# A nanobody at the surface of a transposase

The nanobody covered a mixed patch of its target, a transposase sequence that may represent a single domain. A helical turn and its neighboring loops supplied acidic side chains, while nearby strands and loops presented aromatic, aliphatic and charged groups.

Target sequence: MEEKYLYQLAEFVLPGDVLHYFSIVNIESNSSLLRIYLDEKMEKELSDDLHFESKGFMAAVEVTDFPIRDHKVILVLRRRRWVDIRTGKSFSLPLQIDITASGVRYSKEFGAFLKETYGDIPSDLPYT

Starting nanobody: EVQLVESGGGLVQAGGSLRLSCAASGSISSIIVSRWYRQAPGKQRELVASIESDGETKYVDSVKGRFTISRDNAENTLYLQMNSLKPEDTAVYYCWDLYEDGEYVNYWGQGTQVTVSS

In silico complex, binder last:
């Protein structure tokens, strides 16, 4: 089985175009939970410049997505941190896609489903 | 928010010249760097030229001496003067701006086609 077919399957399972901008770097699971760790890809536009240095990642953000079978799904996203060496300013570029529903910790697709199904997006879900 | 619109592309014979323009509109903030990129069919997008806010320029080796990047800050317009054009320069040309307005934000233009015939 070629790795590219596994990647294609992951694109159907994950929200929107998330794999265009993030790479899966780890997956943790137990009997009821899947945590999918996603790191922002290296932006070529910044990495090809002498004035910008990649300095690791920002604090992770957790996003709840559709369950997969009997598992809750948490996406653990890390934005890449850049430094402008001329000014010392640390920054991340805005994402070109909206991964989360506005103002909440659900994926855009899952948030839309919850709103249509329940008339509102729950602010708190029971977690372990 | 900023919109970038390229113009000036077209069909030109080898050895000819074109001048590309990229006009920025909207809520213009402090420019950090402006660049031209190009993408030929079946190839990855590549850097062509870059100009810093202080006017310092950089070029990829294949265009040095033939292309000149410049920016008119009063008109918020980026230019690429392309001389001695070769068929290998055929590509879609994109402008890219990086701005600072409390935070760093980048924008892409839609692209303009340059075709160099022999």

Residues are numbered sequentially along each chain, not by an antibody scheme. All structures and changes in binding came from computational prediction rather than experiment. Each candidate carried mutations in the nanobody and was compared with the current lead, initially the starting design.

## Contacts around the target's Asp49 and Phe91

The first candidate had tyrosine in place of Glu52, aspartate in place of Glu103 and leucine in place of Tyr104, and it scored below the starting design. In that design, Glu52 in CDR2 hydrogen-bonded to target His51 and formed a salt bridge with target Arg86. Tyr104 in CDR3 hydrogen-bonded to target Asp84 and rested against that residue and the target's Lys89 and Phe91, whereas Glu103 had no stable partner. The mutations removed both a charge and a hydroxyl used at the interface, but the candidate could not be placed reliably.

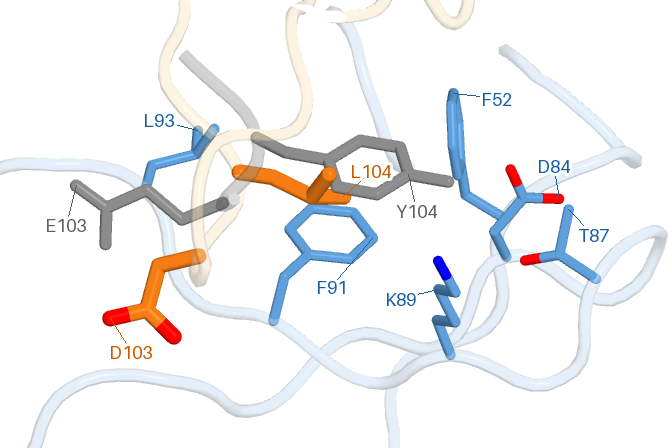
Leucine in place of Tyr104 and aspartate in place of Glu103 near target Asp84, Lys89 and Phe91, with old side chains gray, new ones orange and target residues blue. In every panel, a dashed line is a polar contact in that particular model; some don't hold up in repeat predictions, and the text doesn't count them.

Threonine in place of Glu52, with leucine in place of both Gly102 and Tyr104, was expected to reduce affinity. Gly102 had made no consistent contact, though glycine can permit turns that other residues resist. With no dependable model of the complex, that possibility could not be separated from the changes at 52 and 104.

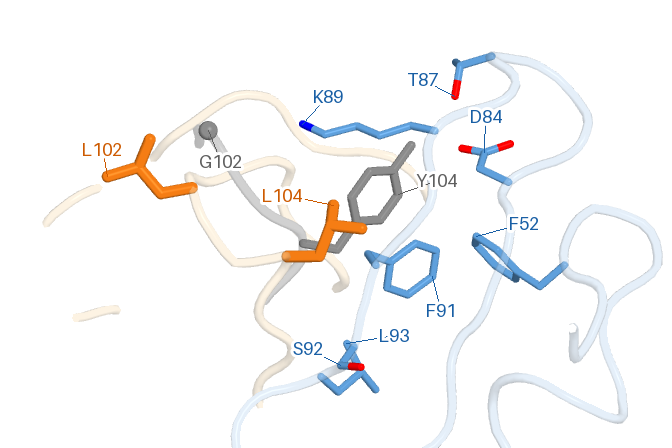
Leucine in place of Tyr104 and Gly102, overlaid on the earlier pose near target Asp84, Lys89 and Phe91.

Another candidate combined tryptophan in place of Ile32, lysine in place of Glu52, tyrosine in place of Trp96 and glutamine in place of Tyr104. It also scored below the current lead, and its position was uncertain. Ile32 in CDR1 had only grazed the target's Phe52, Asp84 and Arg86, while Trp96 in CDR3 had lain against target Glu45. Lysine at 52 might have repelled target Arg86, one of several possible causes.

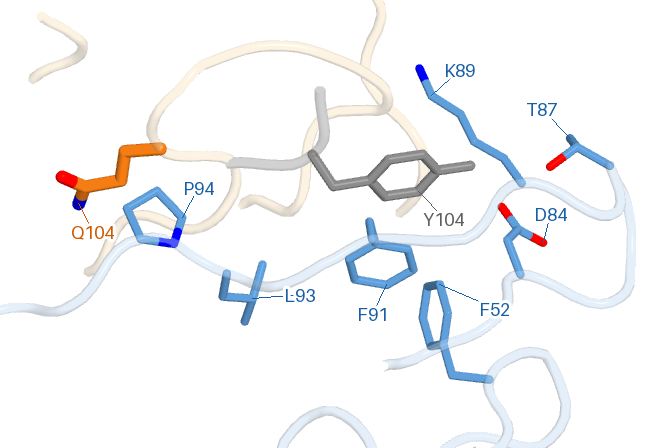
Glutamine in place of Tyr104, overlaid on the earlier pose near target Asp84, Lys89 and Phe91.

Lysine in place of Arg35, alanine in place of Lys58 and Val105, and methionine in place of Trp96 together lowered the predicted affinity. Arg35 in CDR1 had formed a salt bridge with target Asp49 and a hydrogen bond to the backbone of target Glu45. Val105 in CDR3 had touched target Pro94, and Lys58 in CDR2 had just reached target Leu50. Smaller side chains at 96 and 105 may have thinned the packing, although no clear arrangement emerged to show it.

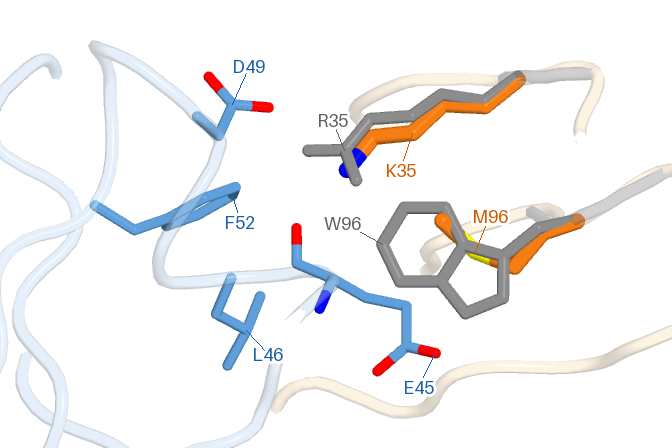
Lysine in place of Arg35 and methionine in place of Trp96, overlaid on the earlier pose near target Glu45, Leu46 and Asp49.

Isoleucine in place of Tyr104, made alone, scored below the current lead. The binding mode became uncertain, and here a single mutation was responsible. Isoleucine lacks both the hydroxyl that reached target Asp84 and the flat ring that lay against target Lys89 and Phe91, so either loss could have contributed.

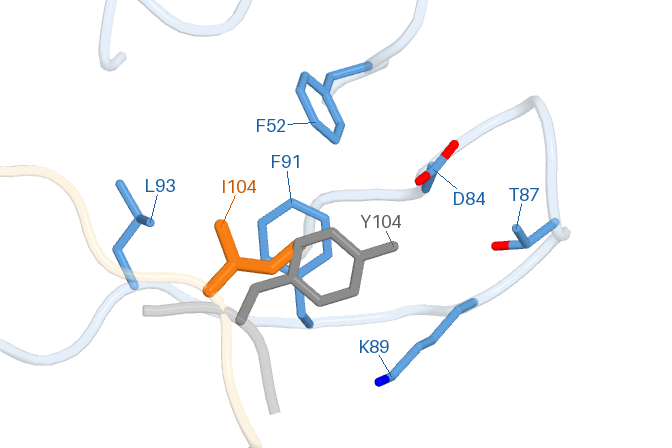
Isoleucine in place of Tyr104 near target Asp84, Lys89 and Phe91.

A candidate with arginine in place of Lys58, histidine in place of Gly102 and Asn106, and threonine in place of Val105 was expected to bind more weakly. Val105 and Asn106 had covered target Pro94 and Leu93, respectively. Their replacements may have fitted this nonpolar stretch less well, but the prediction was too uncertain to assign a cause.

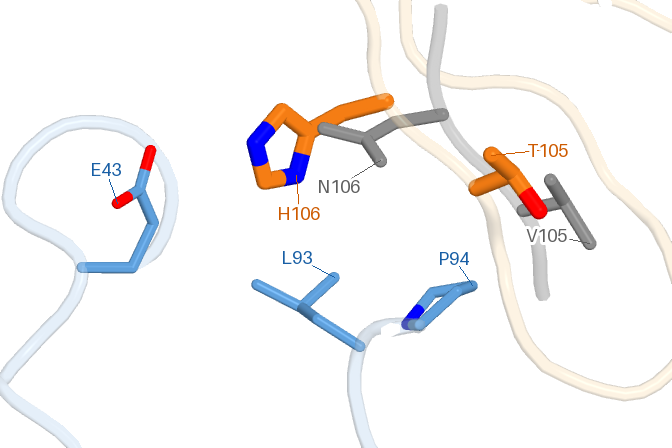
Histidine in place of Asn106 and threonine in place of Val105 near target Glu43, Leu93 and Pro94.

Lysine in place of Arg35, this time alone, was expected to enhance affinity. It preserved the salt bridge with target Asp49 and the hydrogen bond to the backbone of target Glu45, and added a salt bridge with target Asp48. Its compact charged tip plausibly sat better between the adjacent carboxylates. This candidate became the current lead, suggesting that the earlier setback involving Lys35 arose from the accompanying mutations.

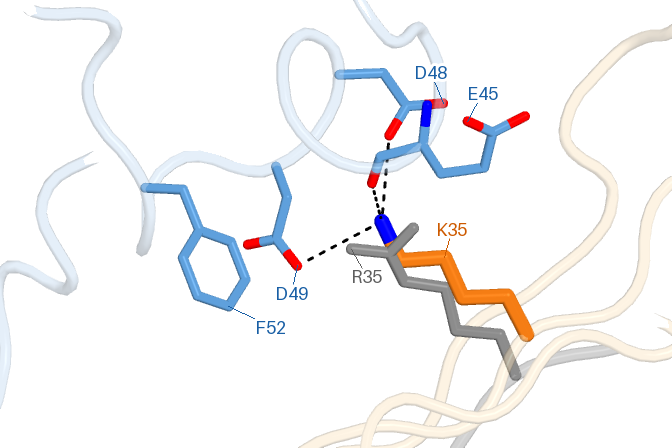
Lysine in place of Arg35 near target Glu45, Asp48 and Asp49.

## CDR2 and the target's His51 loop

Histidine in place of Glu52, valine in place of Tyr104 and glutamine in place of Val105 scored about level with the current lead and were not retained. Glu52 had sat close to the like charge of target Asp49. His52 instead hydrogen-bonded to target Asp49 and His51, giving up the salt bridge with target Arg86, and both it and Ile32 made contact with target Phe52. Meanwhile, Val104 kept only target Phe91 as a partner, Gln105 scarcely reached target Pro94, and Lys35 lost its link to target Asp48. Gains and losses may have cancelled; Tyr104 was evidently replaceable in this combination.

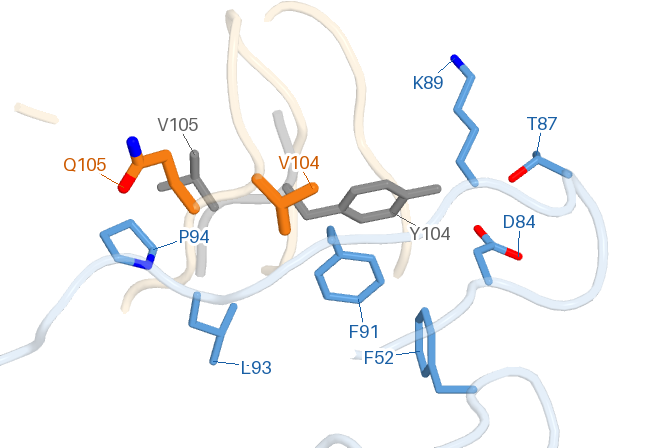
Valine in place of Tyr104 and glutamine in place of Val105 near target Asp84, Phe91 and Pro94.

With arginine in place of Ser50 and Tyr99, and aspartate in place of Glu52, the next candidate scored above the current lead. Ser50 in CDR2 had lacked a steady partner, but Arg50 formed a salt bridge with target Asp49 and a hydrogen bond to target His51. The shorter Asp52 still bonded to target His51 but no longer crowded target Asp49 or paired with target Arg86. Position 99 in CDR3 remained without a stable contact. Elsewhere, Ile32 settled against target Phe52 and the Gly102 backbone hydrogen-bonded to target Lys89. Better charge matching around target Asp49 was a likely explanation, though no mutation was isolated, and all three were carried forward.

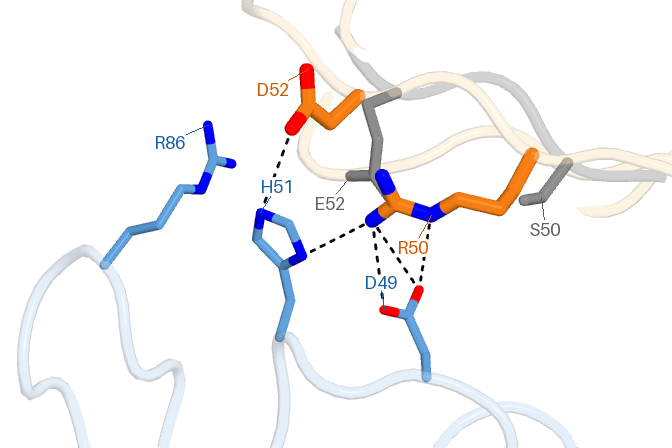
Aspartate in place of Glu52 and arginine in place of Ser50 near target Asp49, His51 and Arg86.

Glycine in place of Asp52, isoleucine in place of Leu98 and aspartate in place of Asn106 were expected to reduce affinity sharply. Glycine removed the side chain that had bonded to target His51, and Leu98 in CDR3 had rested on target Phe52. Asp106 would have brought a negative charge toward target Leu93 and the nearby Glu43. Repulsion was conceivable, but no reliable structure was obtained.

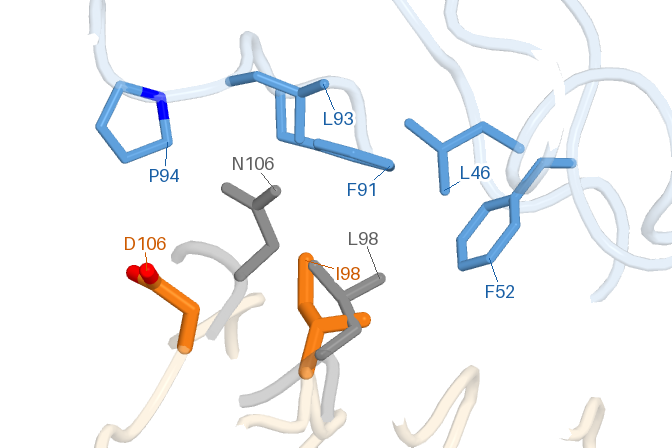
Isoleucine in place of Leu98 and aspartate in place of Asn106 near target Leu46, Phe52 and Leu93.

## CDR3 and the target's Asp84 to Gln96 segment

Tryptophan in place of Tyr104 scored far below the current lead and left the nanobody without a well-defined position. Aromatic character alone was therefore insufficient. The larger indole probably could not reproduce tyrosine's fit against target Lys89 and Phe91 together with its hydrogen bond to target Asp84.

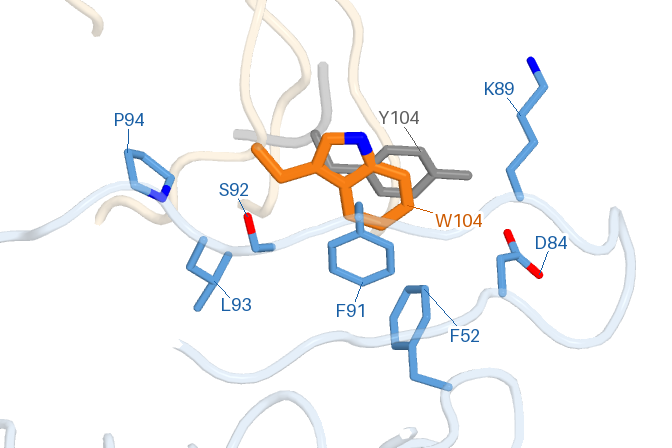
Tryptophan in place of Tyr104 near target Asp84, Lys89 and Phe91.

Histidine in place of Asp54, tryptophan in place of Glu100, lysine in place of Gly102 and aspartate in place of Tyr104 caused a large fall in predicted affinity. Asp54 in CDR2 had formed a salt bridge with target Arg86, and Glu100 in CDR3 had done so with target Lys89. Both acids were removed, while Lys102 and Asp104 risked meeting like charges at target Lys89 and Asp84. These explanations remained tentative because the complex was poorly defined.

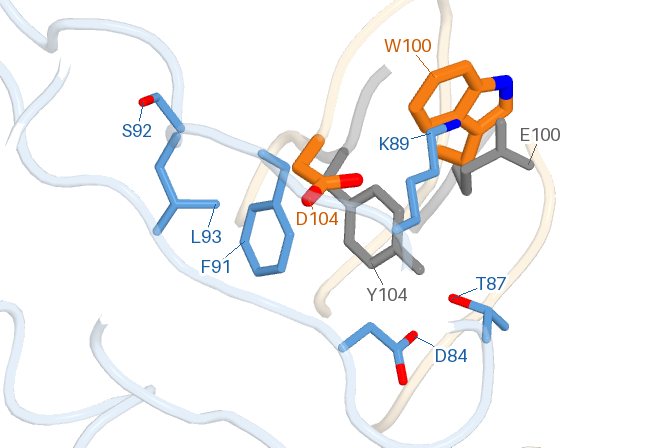
Aspartate in place of Tyr104 and tryptophan in place of Glu100, overlaid on the earlier pose near target Asp84, Lys89 and Phe91.

The candidate with alanine in place of Val33, serine in place of Arg50, glycine in place of Asp101 and phenylalanine in place of Asn106 scored well below the current lead. It surrendered the arginine that engaged target Asp49 and His51, shortened the CDR1 side chain touching target Phe52, and put a ring beside target Leu93. Asp101 had had no regular partner. No trustworthy placement was found to distinguish these effects.

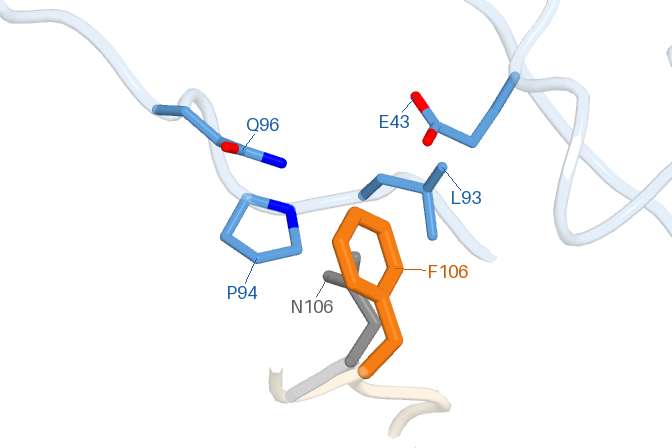
Phenylalanine in place of Asn106 near target Glu43, Leu93 and Pro94.

Glutamate in place of Lys35, glycine in place of Asp54, tryptophan in place of Gly102 and threonine in place of Tyr104 were expected to weaken binding greatly. The geometry was unresolved, but reversing the charge beside target Asp48 and Asp49 was a plausible cause. The candidate also lacked the acid that paired with target Arg86 and the hydroxyl-bearing ring that reached target Asp84, and it added bulk where the CDR3 backbone met target Lys89.

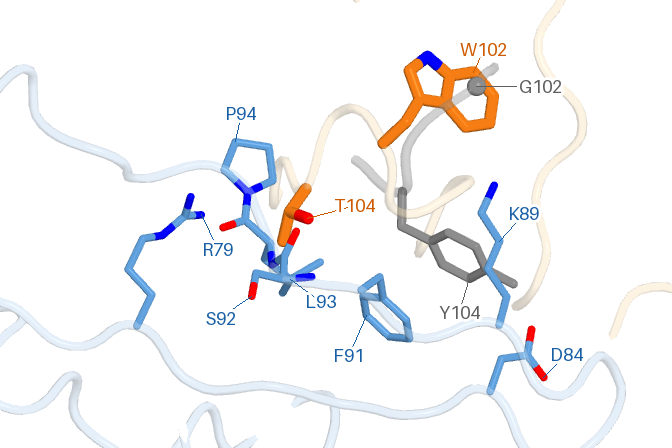
Threonine in place of Tyr104 and tryptophan in place of Gly102, overlaid on the earlier pose near target Asp84, Lys89 and Phe91.

## Contacts around the target's Phe52 and Leu93

Valine in place of Ile32, isoleucine in place of Leu98, asparagine in place of Val105 and arginine in place of Asn106 were together expected to enhance affinity. Arg106 kept the contact with target Leu93 and extended to the target's Gln96, the Pro94 backbone through a hydrogen bond, and Glu43 through a salt bridge. Ile98 and Val32 stayed on target Phe52 while also reaching target Leu46 and His51, respectively, and Asn105 still lay on target Pro94. The broader coverage apparently outweighed the loss of bonds from the nanobody's Lys35 and Tyr37 to target Asp48. All four mutations entered the current lead, their individual shares unknown.

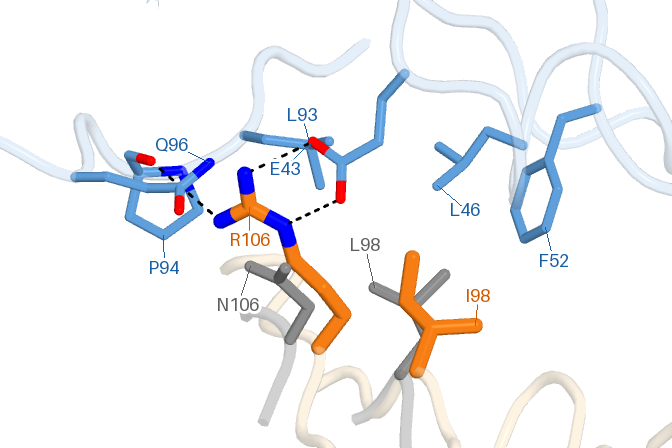
Arginine in place of Asn106 and isoleucine in place of Leu98 near target Glu43, Leu46, Phe52 and Leu93.

Histidine in place of Val33 scored far below the current lead. It retained valine's contacts with target His51 and Phe52, and even added contact with target Asp49 and a hydrogen bond to target His51. However, Val32 lost touch with target His51, as did Asn105 with target Pro94. The larger ring may have shifted the nanobody, although these changes did not fully explain so large a drop.

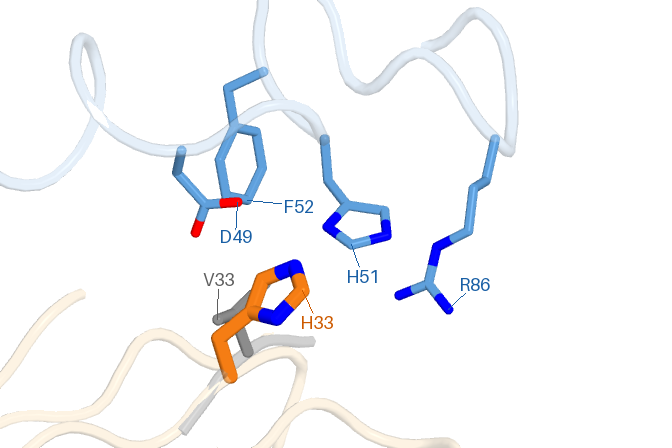
Histidine in place of Val33 near target Asp49, His51 and Phe52.

## The interface as a whole

The best design carried Val32, Lys35, Arg50, Asp52, Ile98, Arg99, Asn105 and Arg106. It scored far above the starting nanobody, with an interface predicted at moderate confidence.

Final nanobody: EVQLVESGGGLVQAGGSLRLSCAASGSISSIVVSKWYRQAPGKQRELVARIDSDGETKYVDSVKGRFTISRDNAENTLYLQMNSLKPEDTAVYYCWDIREDGEYNRYWGQGTQVTVSS

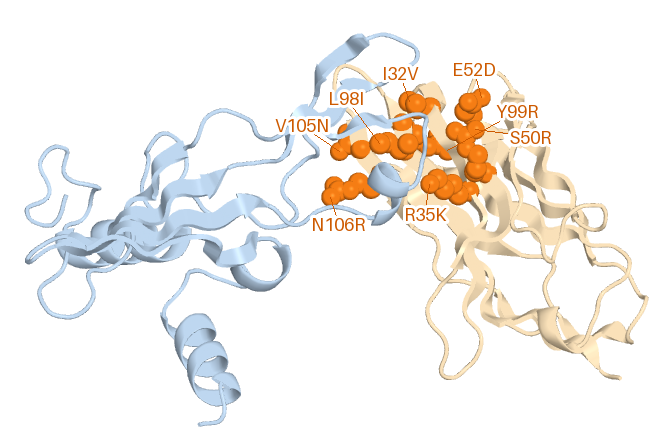
The final complex, with the target pale blue, the nanobody pale orange and side chains that differ from the start shown as orange spheres.

The predictions favored positive side chains facing the target's acidic residues: Lys35 and Arg50 at Asp49, and Arg106 at Glu43. Conversely, the nanobody's Asp54 and Glu100 matched the target's Arg86 and Lys89. Compact aliphatic residues at 32, 33 and 98 covered target Phe52 and its neighbors, while Tyr37, Trp96 and Trp108 surrounded target Glu45. Tyrosine was the best-supported choice at 104, pairing a hydroxyl for target Asp84 with a ring for target Lys89 and Phe91, although valine was tolerated in one combination.

Single mutations argued most directly for lysine over arginine at 35, and against histidine at 33 and isoleucine or tryptophan at 104. Combined mutations suggested, less firmly, avoiding acids at 35 and 106, replacements for Gly102, and removal of the charges at 50, 54 and 100.